The target is a DUF3859 domain-containing protein from unclassified Parabacteroides, possibly one domain of it; its sequence is: MPKIAPVFSIKSYGLYTAWDRGSKDLPKIIKHTLDIPAELGVEFGFILSVKKGKGEILEYCIDHPPFCDEDGKVMPPFVGTYFVNSNDFEFFLGDTIWEPADDKRGTWTLVVSYKGKEVARKCFNIF
The binder is a 65-residue minibinder, three helices and a C-terminal loop, and its starting sequence is: SLLDAVREAVKEQLTPEEIERLVEVVVENGLTPEEARKFVGSQLDNAEESKKYGGRFLNFLLAAN

Co-folded model of the target and the binder:
Amino acid sequence: MPKIAPVFSIKSYGLYTAWDRGSKDLPKIIKHTLDIPAELGVEFGFILSVKKGKGEILEYCIDHPPFCDEDGKVMPPFVGTYFVNSNDFEFFLGDTIWEPADDKRGTWTLVVSYKGKEVARKCFNIF
Amino acid sequence: SLLDAVREAVKEQLTPEEIERLVEVVVENGLTPEEARKFVGSQLDNAEESKKYGGRFLNFLLAAN
């Protein structure tokens, strides 16, 4: 019979403490909210808990407002993978608002998928 | 060795501090060579994406428990 499937759950979402590059700790939740102020340095997203998934690959996608890169081209959705390194795994998916803050206003849709199936989603409104 | 292969695979894309954290993940979680290969591949893909954002996404992945 098939192996036990990984179990996914959103542990927290909203506003988080600023990223500390010298720390192995995840950012800490400040406030559970889907409404995020468009201010420089604000960190938002969610922490996903993954049980029984060691060795698996997750895919993420961050769809965002149509702000531009340095060359004036609209940036595509941010995409990538997470390797699940333990059977009790947690990771943060999100972003920190950067200059200019104004063009970050709008809907940010954060999705995690496993084997082509969506396992987590949150839509934030940057206002 | 496995750790030497990991270090070599990422040396052009990651800082020494980031490499040390990556190695710690491999050791602390007892990753097999196949698992380590997948992990390294994921980290390299994310490092390429993070260049657009000053490395923010890569650091988030290294901070996962």

The target's site mixes greasy and charged surface. Its strands carry the aromatics Tyr60, Phe78, Tyr82, Phe83, Phe89, Phe91 and Phe92, with Trp19 and Trp98 in nearby loops. Around them lie positive charges at Arg21, Lys24 and Lys54 and negative ones at Glu43, Asp88, Glu90 and Asp95. In the starting model, binder helices 2 and 3 cover the part around the target's Lys24, Lys54 and Phe83, while the C-terminal loop reaches the target's Trp19, Phe89 and Phe92. All structures and binding effects described here are computed; none has been measured. Each mutant is compared with the incumbent, the best design so far, which at first is the starting sequence.

The first mutant carries N59V. Asn59 sits in the binder's C-terminal loop and packs on the target's Trp19. The predicted effect is neutral, so the incumbent stays. Val59 hardly meets Trp19, and binder Glu28 loses its salt bridge with the target's Lys24, while binder Arg21 gains packing on that lysine. Presumably the Asn59 contact contributes little.

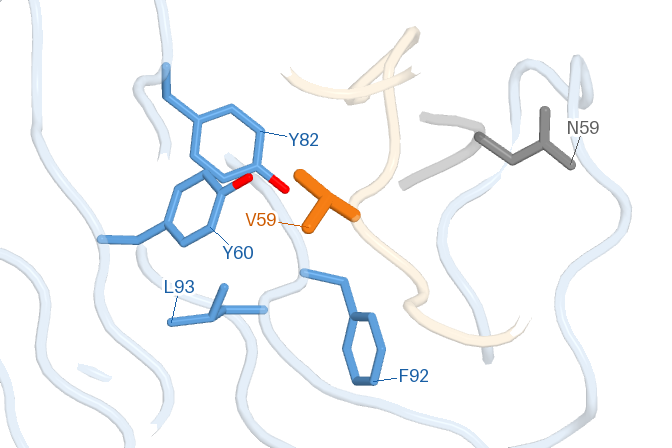
Close-up of N59V, old side chain gray, new one orange and target residues blue, including Tyr60, Tyr82 and Phe92, with the old binder laid onto the new pose. Each close-up shows one of several predicted models, with close polar atoms joined by dashes; the text follows the consensus of the predictions, so the two can differ.

Next comes E24Y, in helix 2, where Glu24 forms a salt bridge with the target's Lys24. Predicted affinity is essentially unchanged, and the incumbent is kept. Tyr24 packs on the same lysine instead, though binder Glu28 also loses its salt bridge there. Lysine has a long greasy stem as well as a charge, so an aromatic ring may make up for the lost ion pair.

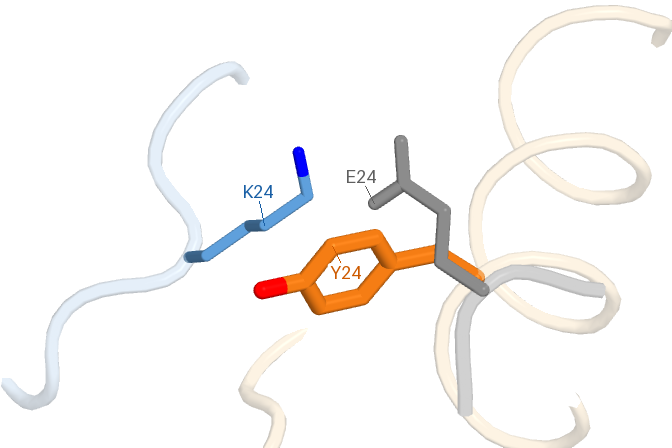
Close-up of E24Y beside the target's Lys24.

The substitution F39Y falls in helix 3, where Phe39 packs on the target's Phe83. Here, too, the predicted effect is about nil, and the incumbent stands. Tyr39 still packs on Phe83, while binder Ser42 loses its hydrogen bond to the backbone of the target's Thr81. Tyrosine is phenylalanine plus a hydroxyl, which probably explains why the main contact survives.

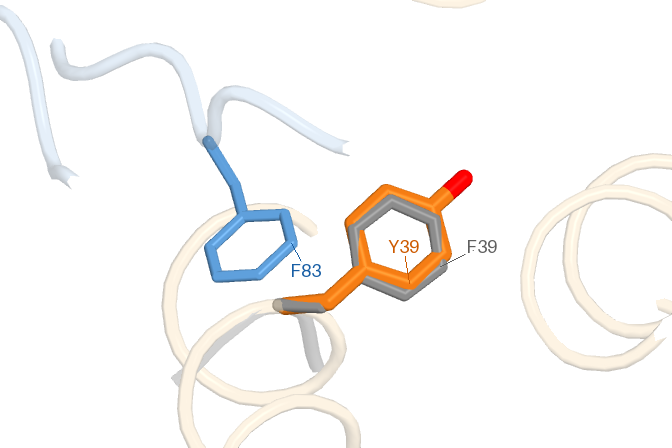
Close-up of F39Y with the target's Phe83.

Y53E changes the end of helix 3, where Tyr53 packs on the target's Met75 and Phe78. The model puts this mutant level with the incumbent, which is retained. Glu53 keeps Phe78, loses Met75 and brings its negative charge close to the target's Asp95. Less greasy contact and a like charge nearby would both be expected to hurt, so the contacts don't explain the neutral result.

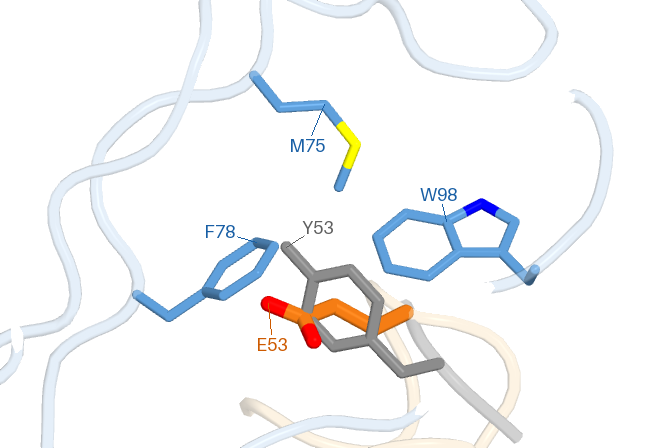
Close-up of Y53E with the target's Met75, Phe78 and Trp98.

In helix 2, N29H replaces a residue that packs on the target's Asn85 and whose backbone hydrogen-bonds to the target's Lys54. Predicted affinity barely moves, so the incumbent remains. His29 keeps both contacts and adds a side-chain hydrogen bond to the backbone of Asn85, while binder Ser42 loses its bond to the backbone of the target's Thr81. One polar side chain has replaced another, which may be why so little changes.

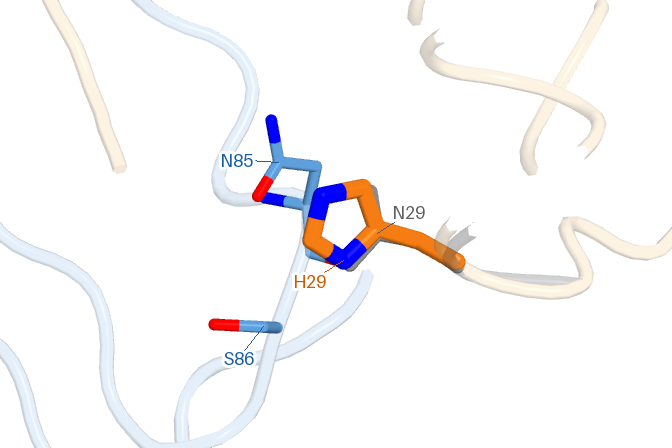
Close-up of N29H with the target's Asn85 and Ser86.

A63E returns to the C-terminal loop, where the small Ala63 packs on the target's Trp19. No clear change is predicted, and the incumbent holds its place. Glu63 leaves Trp19 and packs on the target's Phe89. An alanine has little surface to lose, which may be why the switch costs so little.

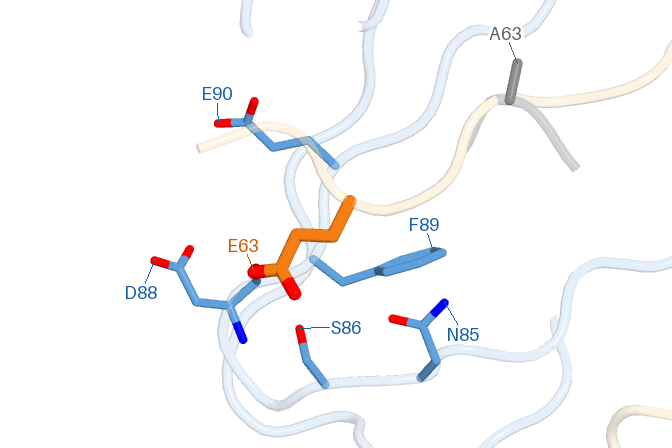
Close-up of A63E near the target's Asn85, Phe89 and Glu90, with the old binder laid onto the new pose.

E35K reverses a charge in helix 3, where Glu35 packs on the target's Gly55 and Phe83. Predicted affinity is far lower, and the incumbent stays. The model does not settle on a trustworthy placement for this mutant, so no new contacts can be read. The target's Lys54 is next to Gly55 in sequence, and a second positive charge in that area is likely to be repelled.

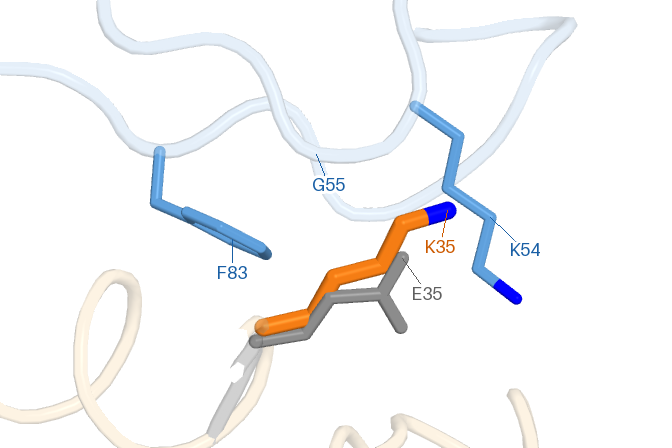
Close-up of E35K with the target's Lys54, Gly55 and Phe83, the variant laid onto the earlier design's pose.

With R21Q, the site is helix 2 again. The side chain of binder Arg21 hydrogen-bonds to the backbone of the target's own Arg21 and packs on the target's Gly22. The predicted effect is neutral, and the incumbent is unchanged. Gln21 still packs on Gly22 and now hydrogen-bonds to that residue's backbone. Both side chains are long and polar, so one can plausibly stand in for the other.

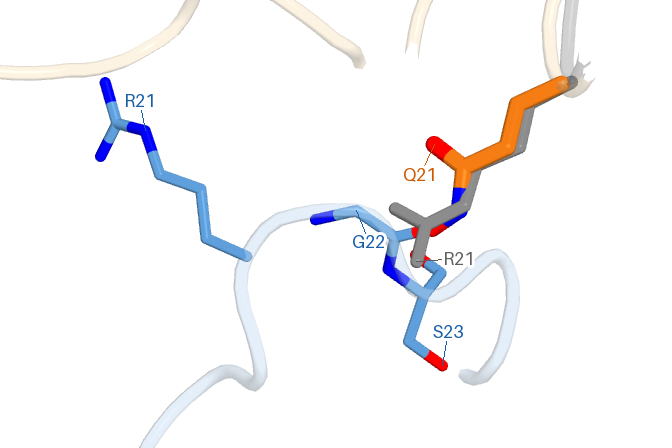
Close-up of R21Q with the target's Arg21, Gly22 and Ser23.

N59L revisits the loop asparagine that packs on the target's Trp19. This mutant is predicted to bind about as well as the incumbent, which is kept. Leu59 packs on the target's Arg21 instead of Trp19. Together with N59V, this suggests that the position is tolerant and that its contact with Trp19 is dispensable.

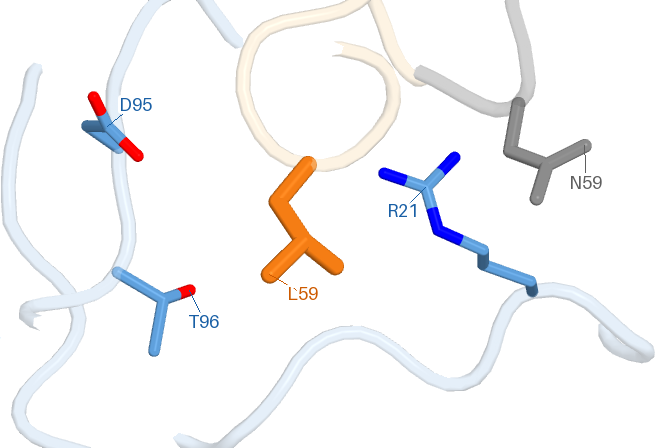
Close-up of N59L with the target's Arg21, Asp95 and Thr96, the old binder laid onto the new pose.

One position along, F60Y alters a loop residue that packs on the target's Trp19 and Phe92. Predicted affinity is higher, and F60Y becomes the incumbent. Tyr60 keeps both aromatic contacts and adds a hydrogen bond to the target's Thr96. Elsewhere, binder Lys38 gains a hydrogen bond to the backbone of the target's Gly55, and binder Ser42 loses its bond to the backbone of Thr81. The likely benefit is a hydroxyl that finds a polar partner while the ring stays in place.

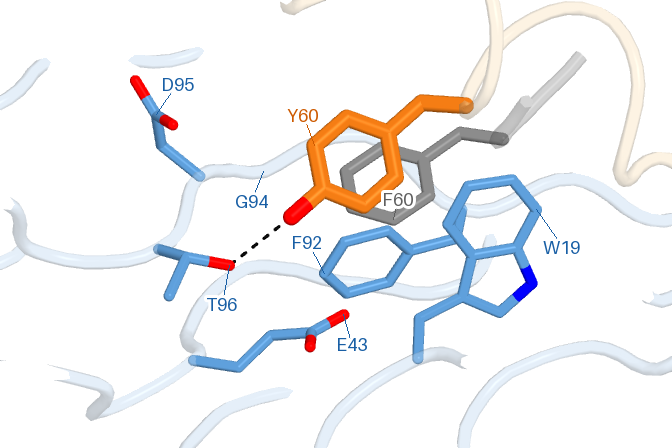
Close-up of F60Y with the target's Trp19, Phe92 and Thr96.

L61Q is the next substitution, made on top of F60Y. In this incumbent, Leu61 packs on the target's Tyr60 and Tyr82. The predicted effect is positive, and F60Y/L61Q is carried forward. Gln61 keeps Tyr82, gives up Tyr60, and hydrogen-bonds to the target's Asn85 and to the backbone of Phe83. Farther away, binder Glu18 forms a salt bridge with the target's Arg21, and binder Ser42 regains its bond to the Thr81 backbone. Binder Tyr53 trades the target's Met75 for Pro76, and binder Asn59 loses Trp19. An amide can satisfy polar groups that leucine leaves unpaired, which probably helps.

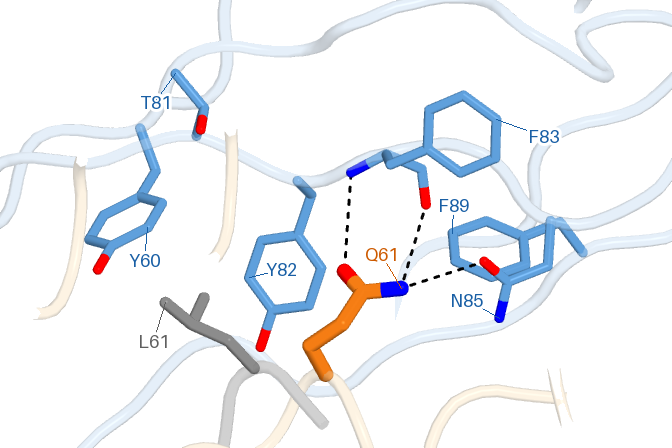
Close-up of L61Q with the target's Tyr82, Phe83 and Asn85.

F39L goes back to the helix 3 residue that packs on the target's Phe83. Predicted affinity rises again, and F60Y/L61Q/F39L is the new incumbent. Leu39 still packs on Phe83. In the loop, binder Leu58 now packs on the target's Asp95 and binder Leu62 on Trp19. The direct contact looks the same as before, so it doesn't explain the gain; the added loop contacts may contribute.

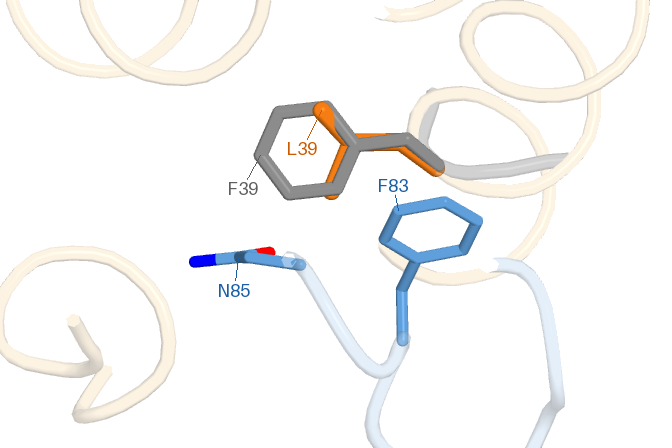
Close-up of F39L with the target's Phe83 and Asn85.

Y60I is tried on this incumbent, in which Tyr60 packs on the target's Trp19, Glu43 and Phe92 and hydrogen-bonds to Glu43. The model predicts a large loss of affinity, and the incumbent stays. Ile60 touches none of these residues and packs on the target's Arg21. Binder Glu35 loses a salt bridge with the target's Lys54, binder Ala63 loses Leu26, and binder Tyr53 swaps Pro77 for Met75. Isoleucine has neither the aromatic ring nor the hydroxyl, which likely accounts for much of the loss.

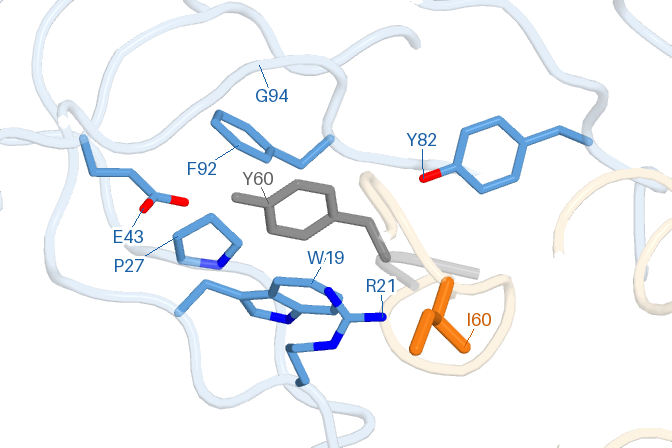
Close-up of Y60I with the target's Trp19, Arg21, Glu43 and Phe92.

E49F lies in helix 3, where Glu49 packs on the target's Val79. The predicted effect is strongly negative, so the incumbent is retained. Phe49 packs on the target's Met75, Phe78 and Trp98, but the whole binder shifts. Binder Asn29 loses its backbone hydrogen bond to the target's Lys54 and its packing on Asn85, though its side chain now hydrogen-bonds to Asn85. Binder Val25 moves from Asn85 to Phe83, and the backbone of binder Gln13 bonds to the target's Arg21. The bulky ring probably cannot be housed without disturbing contacts elsewhere.

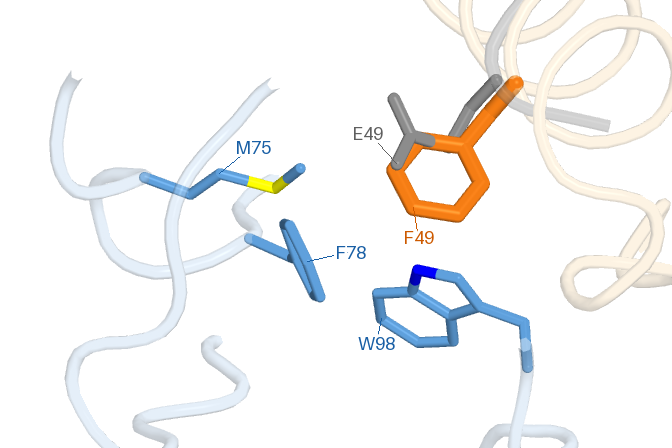
Close-up of E49F with the target's Met75, Phe78 and Trp98, the old binder laid onto the new pose.

R21Y changes the helix 2 arginine, which in this incumbent packs on the target's Lys24. Predicted affinity drops sharply, and the incumbent remains. Tyr21 packs on the same lysine, and binder Glu24 even gains a salt bridge with it. Farther off, binder Tyr53 loses the target's Pro77, binder Arg56 its hydrogen bond to the Thr96 backbone, and binder Tyr60 its packing on Glu43. The local contacts don't explain so large a drop; the distant losses may be part of it.

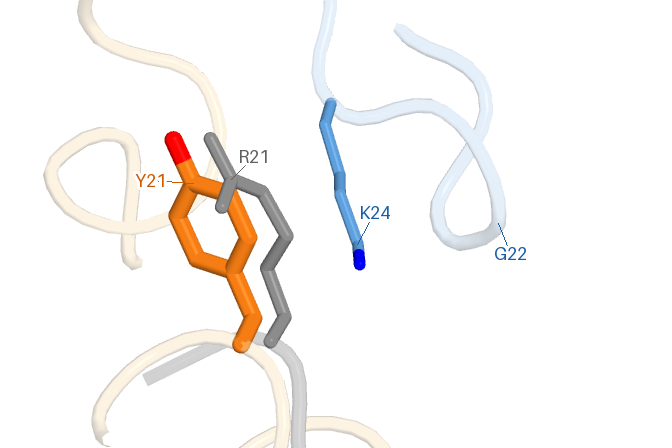
Close-up of R21Y with the target's Gly22 and Lys24.

N29L takes up the helix 2 asparagine that packs on the target's Asn85 and whose backbone bonds to Lys54. Predicted affinity is much lower, and the incumbent is not replaced. No reliable pose emerges, so the new contacts are unknown. Histidine was tolerated here in the starting design, so the likely problem is a greasy side chain in a polar spot.

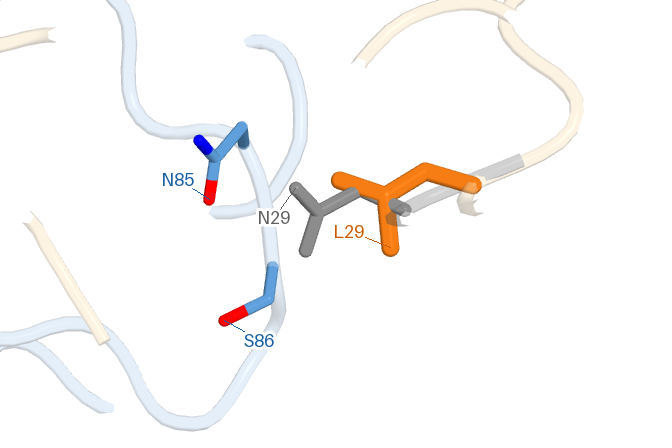
Close-up of N29L with the target's Asn85 and Ser86.

The overall best is therefore F60Y/L61Q/F39L, with a predicted affinity far higher than that of the starting design. Its sequence is: SLLDAVREAVKEQLTPEEIERLVEVVVENGLTPEEARKLVGSQLDNAEESKKYGGRFLNYQLAAN

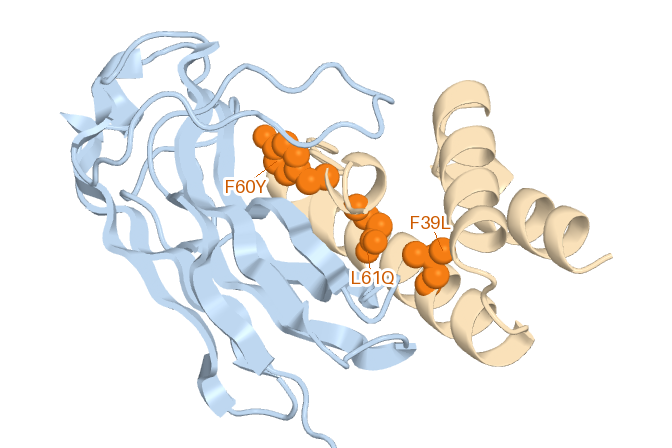
The whole final complex, target pale blue and binder pale orange, with the side chains that differ from the start shown as orange spheres.

What do the predictions favor against this target? At binder position 60, they favor an aromatic side chain against the target's Trp19 and Phe92, preferably one with a hydroxyl: tyrosine beats phenylalanine, and isoleucine does badly. At 61, glutamine is favored over leucine, in keeping with the polar groups at the target's Phe83 backbone and Asn85. Position 39 needs a greasy face toward the target's Phe83; phenylalanine and tyrosine serve about equally, and leucine is better than phenylalanine in the improved background.

Position 29 should stay polar, since asparagine and histidine hold up and leucine does not. Position 35 is best left acidic near the target's Lys54, although lysine is the only alternative tried. A bulky aromatic is best avoided at 49, and tyrosine at 21, where arginine and glutamine are about equal in the starting design.

Positions 24, 53, 59 and 63 appear tolerant, but they were varied only in the starting design and may behave differently in the final one. Other modelled contacts remain untested by substitution: binder Ser42 and Asn46 with the target's Thr81, binder Arg56 with Asp95, and the backbone pairing of binder Asn65 with Glu90. They are sensible to preserve, but how much they matter is unknown.